The target is a nucleotidyltransferase from Ignavibacteriales, possibly a single domain of a larger protein. The binder is a helical minibinder of 74 residues.

Target sequence: MKKELEYSIKKFEAACLRLTEGVNSVKDDLDKDGVIQRFEFTFELLWKTVKLYLEERGILCKSPKDCLQQAFKYGMISDEQVYLNMLNDRNRTSHLYDQSTSEEIYTNIKSNYVEAISYLLVKIKTD

Starting binder: MEVLREAVRRYGGNMPEEVLERVARELLGMSREELREFARRAADELSVEEIAPYFDFLDAVLRLQRRLEEERRQ

This is the structural model for those sequences.
């Protein structure tokens, strides 16, 4: 394993830990907004770590969507749609204009994304 | 980013609330687009040890923004 991938995994893990802490400590709407920002950052690390992981295995990908699709084809992830939903919600955070959208994204993070992100981190670390 | 890194070097992971707010105030003039670009750069540029303080910093920015919004409604 190259040092670049090892370091990217460490950063991804650190972000996952703090994202999970944020979700578990939510008390109000401000906390939910904080979780959304942590998710945005963590997702950037997720797809860049996937990119490096796949590159070590001879698979090149250039965009978040391409890297997630290749990860599915390679067998890193079993539920492609959950990760594509993450990408969609990450893109929506650039245009957060109302409370209902923030609440929807937060609910998706809490209910689905933290578990999926954690699962992927474990798969990468144990491979 | 430079301001955040100096704060992390001085205080480590135990940055006081008032320091977080001071750092947040220095970046308050950034547009939402500038903050998004900052976040993307942060993912590439931050060390492992800087991630937790970065998230504390983001929380401080949100608290400051809410406080300013409440002041405007008065």
């Amino acid at each position: 394993m190259k040092k670049e991938l090892e370091y990217s995994i460490k950063k991804f893990e650190a972000a996952c830990l703090r994202l999970t802490e944020g979700v578990n400590s939510v008390k109000d709407d401000l906390d939910k907004d904080g979780v959304i920002q942590r998710f945005e950052f963590t997702f950037e690390l997720l797809w860049k770590t996937v990119k490096l992981y796949l590159e070590e295995r001879g698979i090149l990908c250039k965009s978040p969507k391409d890297c997630l699709q290749q990860a599915f084809k390679y067998g890193m992830i079993s539920d492609e749609q959950v990760y594509l939903n993450m990408l969609n919600d990450r893109n929506r955070t650039s245009h957060l204009y109302d409370q209902s959208t923030s609440e929807e994204i937060y609910t998706n993070i809490k209910s689905n994304y933290v578990e999926a992100i954690s699962y992927l981190l474990v798969k990468i670390k144990t491979d | 980013m430079e301001v955040l890194r100096e704060a992390v070097r001085r205080y480590g992971g135990n940055m006081p609330e008032e320091v977080l707010e001071r750092v947040a105030r220095e970046l308050l003039g950034m547009s939402r687009e500038e903050l998004r670009e900052f976040a993307r750069r942060a993912a590439d540029e931050l060390s492992v040890e800087e991630i937790a303080p970065y998230f504390d910093f983001l929380d401080a920015v949100l608290r400051l923004q809410r406080r300013l919004e409440e002041e405007r409604r008065q």

The site is mostly helical. On the target, F41 and L45 offer hydrophobic surface, K11, R18, R38 and K48 carry positive charge, and D28 and D33 form an acidic patch around L30. The starting binder meets this site with helix 3, helix 4 and the loop between them.

Structures and outcomes here are all computational: a prediction, not an assay, decides how each variant fares. Every mutation is in the binder, and each variant is built from and compared with the best design so far, called the reference. At first, that is the starting binder.

The first variant, A52→M in helix 4, underperforms in silico. The original alanine rests against target R18. Methionine keeps that contact and reaches target L17 as well, but binder I51 and F55 both lose touch with target A15. The longer side chain may change how the helix sits, at a cost the added contact does not repay. The reference stays as it is.

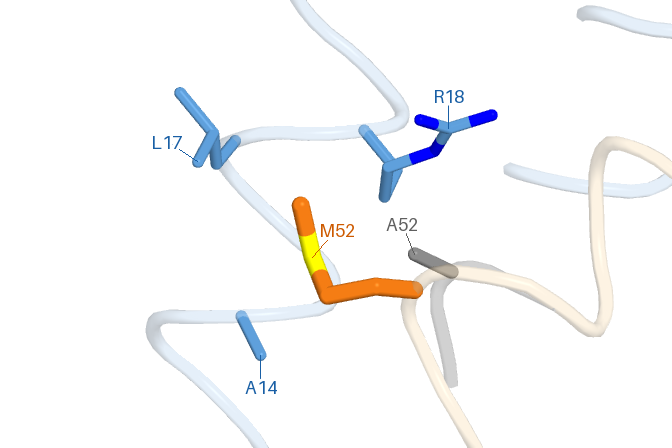
A52→M beside target A14, L17 and R18, with the old side chain in gray, the new one in orange and target residues in blue. These views use one predicted model apiece and draw its polar contacts as dashes; the text follows the consensus of the predictions, so the two can differ.

L64→A, farther along helix 4, leaves predicted affinity essentially unchanged. Neither leucine nor alanine makes a steady contact with the target here, which probably explains the tolerance. Binder R63 gains a salt bridge with target D31, to no evident benefit, and the mutation is not kept.

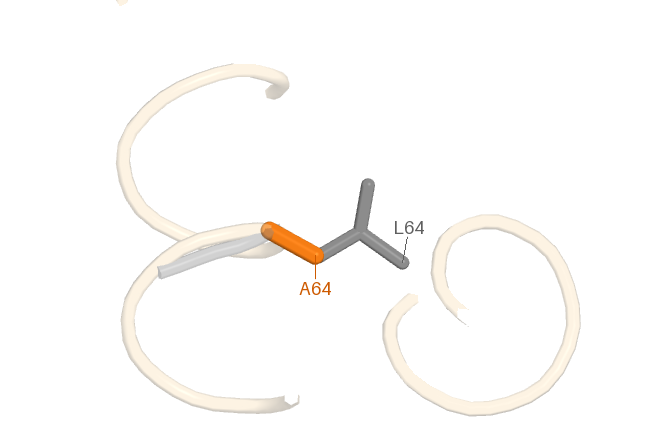
L64→A, with no target residue near enough to be drawn.

Next come V3→E in helix 1, L35→M in helix 3 and Q65→R in helix 4, which together are predicted to improve binding. Positions 3 and 35 have no steady target contact before or after. Position 65 had none as glutamine, but the long, positively charged arginine forms a salt bridge with target D33 and lies against target Y97. Meanwhile, binder L58 and L62 give up their contacts with target Q37. The new charge pair is a plausible source of the gain, although the three mutations are not tested separately. All three enter the new reference.

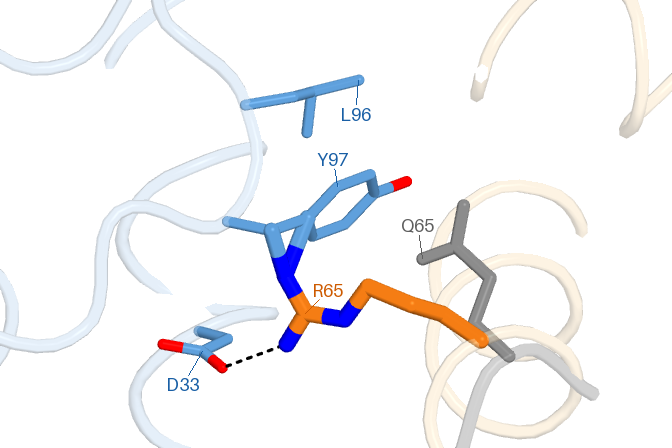
Q65→R with target D33, L96 and Y97.

With V48→D, F55→Y and L62→G, all in helix 4, predicted affinity decreases sharply. V48 lay against target Y7, K10 and K11 and made a backbone hydrogen bond to Y7; aspartate retains only the K10 contact. Tyrosine preserves the packing of F55 against target A15, R18, R38 and F41, and its hydroxyl adds a hydrogen bond to target T42. Glycine, which has no side chain and tends to destabilize helices, loses the contacts of L62 with target L30 and D33. The salt bridge from binder R65 also goes. Lost packing at both ends of the helix is a likely cause, and the tyrosine cannot be judged apart from it.

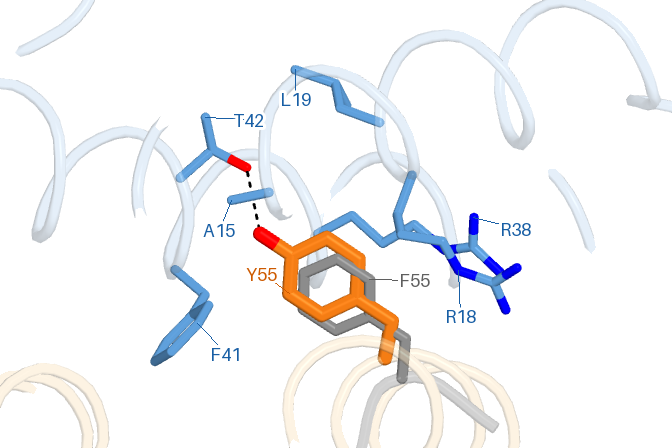
F55→Y among target A15, R18, L19, R38, F41 and T42.

A52→L ranks far worse than the reference. Leucine touches target R18 just as alanine does, but the damage shows elsewhere: binder L46 leaves target F41, binder I51 leaves target A15, and binder R65 no longer pairs with target D33. A new hydrogen bond from binder R36 to target N91 does not compensate. Taken with the methionine result, this suggests that position 52 lies too close to the target to take a bigger side chain comfortably.

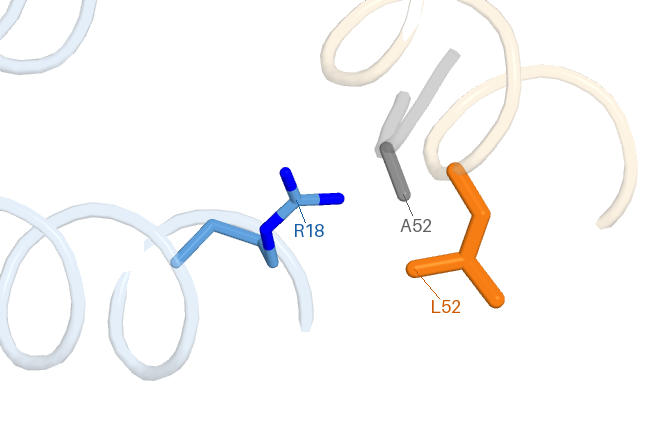
A52→L next to target R18.

For E45→P, at the end of helix 3, the predicted effect is strongly negative. The glutamate only grazes target K11 and proline makes no steady contact, so little is lost directly. However, the binder shifts on the target. Binder A43 loses its backbone hydrogen bond to target K11 and its contact with target L45, and binder L46 comes away from target F41. Proline restricts the backbone and lacks an amide hydrogen, so it probably distorts the turn that presents these neighbors.

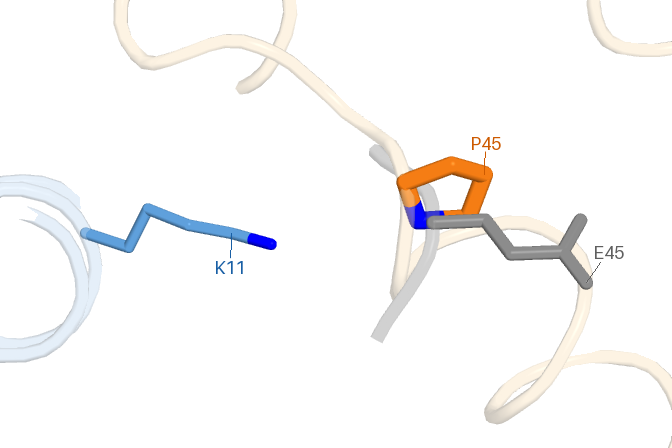
E45→P near target K11.

A43→G, also in helix 3, ranks about level with the reference. Removing the methyl group removes packing against target F41 and L45, but the hydrogen bond to target K11 survives because it comes from the backbone. Contacts also appear elsewhere, including a backbone hydrogen bond from binder L28 to target Y97. Either these offset the loss or the methyl contributes little. The reference keeps its alanine.

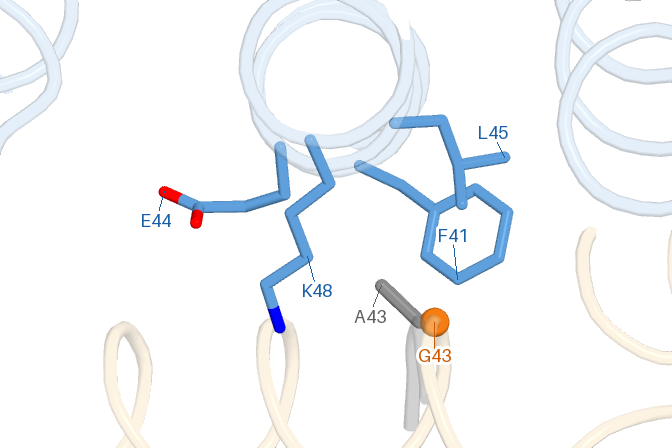
A43→G with target F41, E44, L45 and K48.

The variant combining R40→L in helix 3 with F55→Q and L62→Y in helix 4 is predicted to impair binding. Leucine packs against target E44, which the arginine only brushed. Glutamine hydrogen-bonds to target R18 and stays against R38, but lacks the ring's contacts with target A15 and F41. Tyrosine touches target Q37 in place of L30 and D33. The binder also shifts, gaining a salt bridge from its R32 to target E40 while its Y54 leaves target F41 and its R65 bridge breaks. The new polar contacts appear not to replace the lost hydrophobic packing, though no single mutation can be blamed.

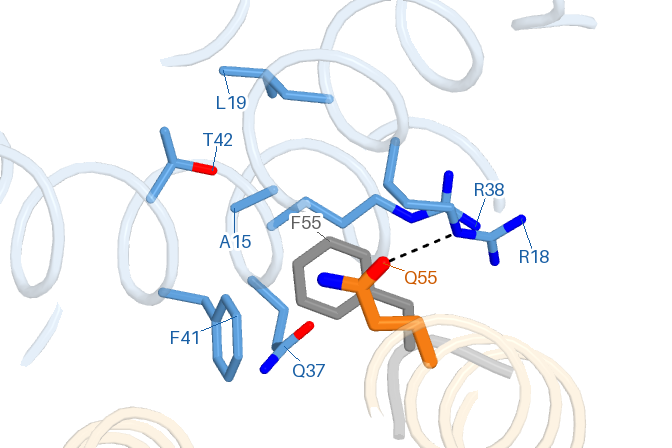
F55→Q among target A15, R18, L19, Q37, R38, F41 and T42.

F55→L, made alone, also underperforms in silico. Leucine still meets target R18, R38 and F41, but neither it nor binder I51 reaches target A15, and the bridge from binder R65 to target D33 is lost. Being hydrophobic seems not to be enough here. A broad, flat ring probably fills the space between the target's arginine side chains and F41 better than a smaller, branched group does.

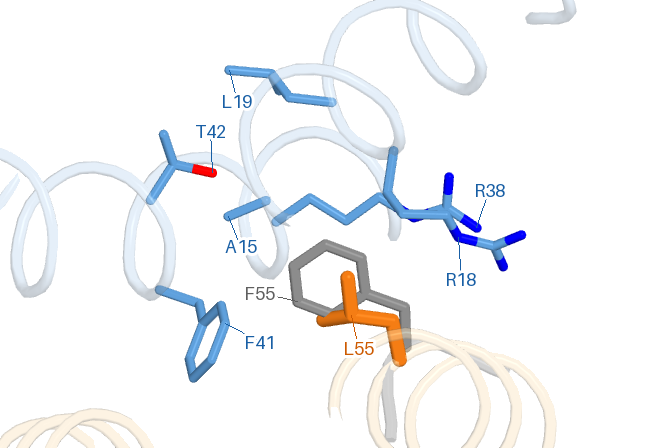
F55→L among target A15, R18, L19, R38, F41 and T42.

Predicted affinity increases with M15→P, in the loop between helices 1 and 2. Neither residue has a steady target contact, so the effect is presumably indirect, perhaps through a stiffer loop that helps hold the helices in place. At the interface, binder A52 gains a backbone hydrogen bond to target R18, and binder I51 picks up target A14. Both I51 and F55 lose target A15, which shows that losing this contact cannot by itself explain the earlier setbacks. This variant becomes the reference.

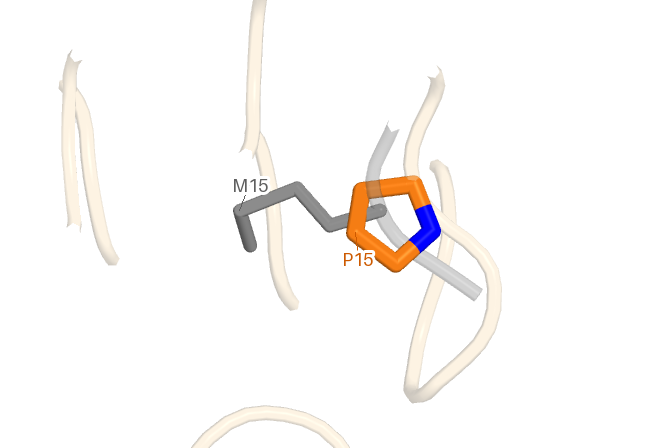
M15→P, with no target residue close enough to appear.

L20→V in helix 2 is predicted to impair binding severely. Position 20 has no steady target contact with either side chain, yet binder A52 loses its hydrogen bond to target R18 and binder R66 its salt bridge with target D28. Valine is shorter than leucine and less suited to helices, so it may disturb the fold that supports helix 4.

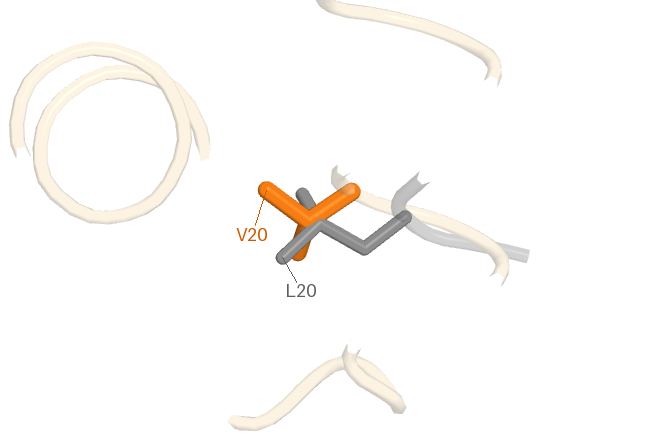
L20→V, with no target residue within drawing range.

Three helix 4 mutations, A52→F, L62→D and R65→K, together rank worse. Phenylalanine keeps the packing and backbone hydrogen bond with target R18 and extends to target A14 and L17. Aspartate still touches target L30 but loses D33, whose negative charge it would be expected to repel. Lysine, though positive like arginine, lies against target L30 and forms no bridge with D33. The result fits a preference for a small residue at 52, but the changes near the acidic patch could equally account for it.

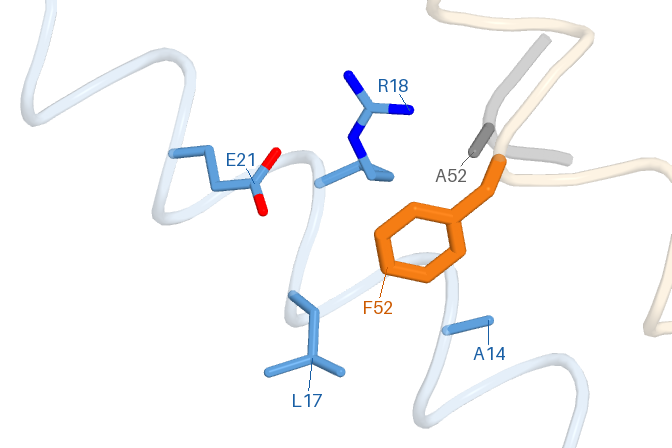
A52→F beside target A14, L17, R18 and E21.

The predicted effect of R5→I, in helix 1, is negative. Neither side chain steadily touches the target. Binder R32 gains a contact with target L96 and binder R65 loses its bridge to target D33, but the contacts do not reveal how a change at position 5 leads to this result.

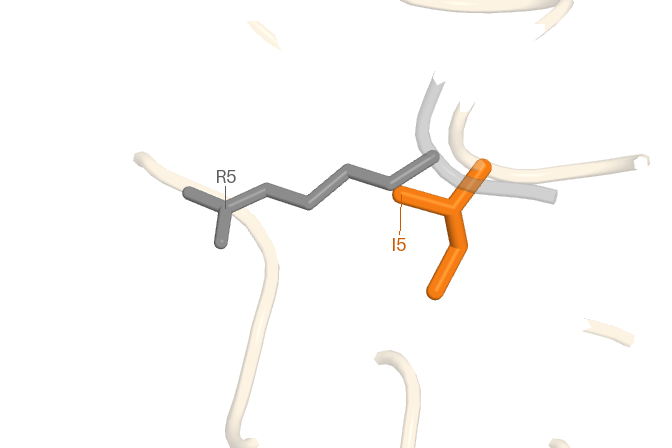
R5→I, with no target residue nearby to draw.

A42→I in helix 3, with F55→S and D56→Q in helix 4, underperforms by a wide margin in silico. Isoleucine meets target F41 as the alanine did. Serine, small and polar, loses F41 and only skims target R18 and R38. Neutral glutamine gives up the salt bridge that D56 makes with target R18 in the reference, and the hydrogen bond from binder A52 to that arginine disappears too. Target R18 thus loses most of its packing and its polar partners at once, a likely reason for the large drop, although the share of each mutation is unknown.

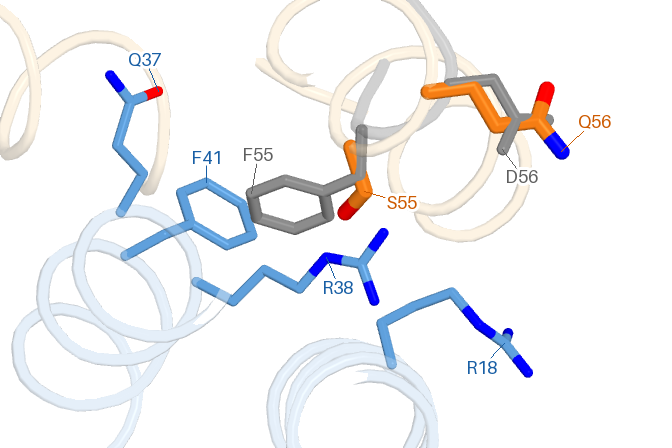
F55→S and D56→Q with target R18, Q37, R38 and F41.

L27→T in helix 2 lowers predicted affinity steeply. Neither residue makes a steady target contact. Binder R65 loses target D33, while binder R40 gains a backbone hydrogen bond to target K48 and binder I51 regains target A15. As at position 20, a leucine gives way to a smaller residue branched near the backbone, and poorer packing within the binder is a reasonable guess at the cause.

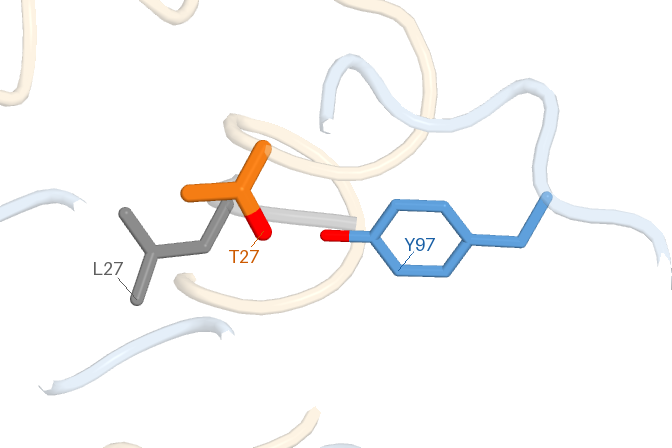
L27→T near target Y97.

S47→Y in the loop before helix 4, combined with L58→K and L62→A in that helix, ranks far worse. In the reference, S47 only just reaches target Y7, L58 has no steady target contact, and L62 rests on target L30 and D33. The variant cannot be placed on the target with confidence, so its contacts cannot be interpreted. Replacing two leucines with a charged residue and a small one might weaken both fold and interface, but that is conjecture.

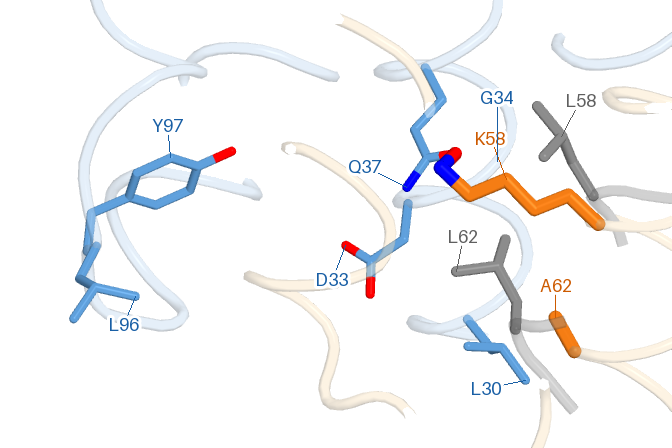
L62→A and L58→K with target L30, D33, G34, Q37, L96 and Y97.

The best design overall carries V3→E, M15→P, L35→M and Q65→R. It outperforms the starting binder in silico, and its interface is predicted with confidence. In this model, binder M35 also rests against target H95.

Final binder: MEELREAVRRYGGNPPEEVLERVARELLGMSREEMREFARRAADELSVEEIAPYFDFLDAVLRLRRRLEEERRQ

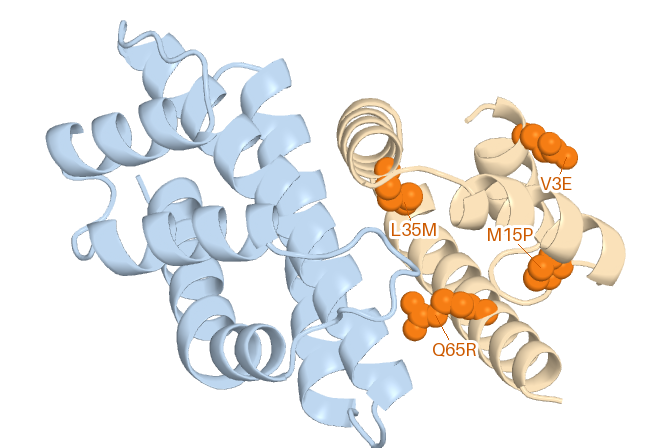
The final complex, with the target in pale blue, the binder in pale orange and the side chains that differ from the start as orange spheres.

Against this target, the predictions favor a hydrophobic center bordered by complementary charges. Binder A42, A43, L46, I51, Y54 and F55 gather around target F41, while binder V48 covers target Y7, K10 and K11. Phenylalanine is preferred to leucine at 55, and alanine to larger residues at 52. The end of helix 3 and the following loop supply backbone hydrogen bonds to target K11, so their shape appears to matter more than the side chain at 43.

Around that center, binder D44, D56 and D59 pair with target K48, R18 and R38, respectively. At the acidic patch, binder R65 and R66 pair with target D33 and D28, with binder L62 against target L30. Support for these choices, and for V48, comes from the modelled contacts and from combined mutations, so it is less direct.

The predictions argue against bulk at 52, a smaller side chain at 55 and proline at 45. They also favor keeping binder R5, L20 and L27, and placing proline at 15, even though none of these steadily touches the target.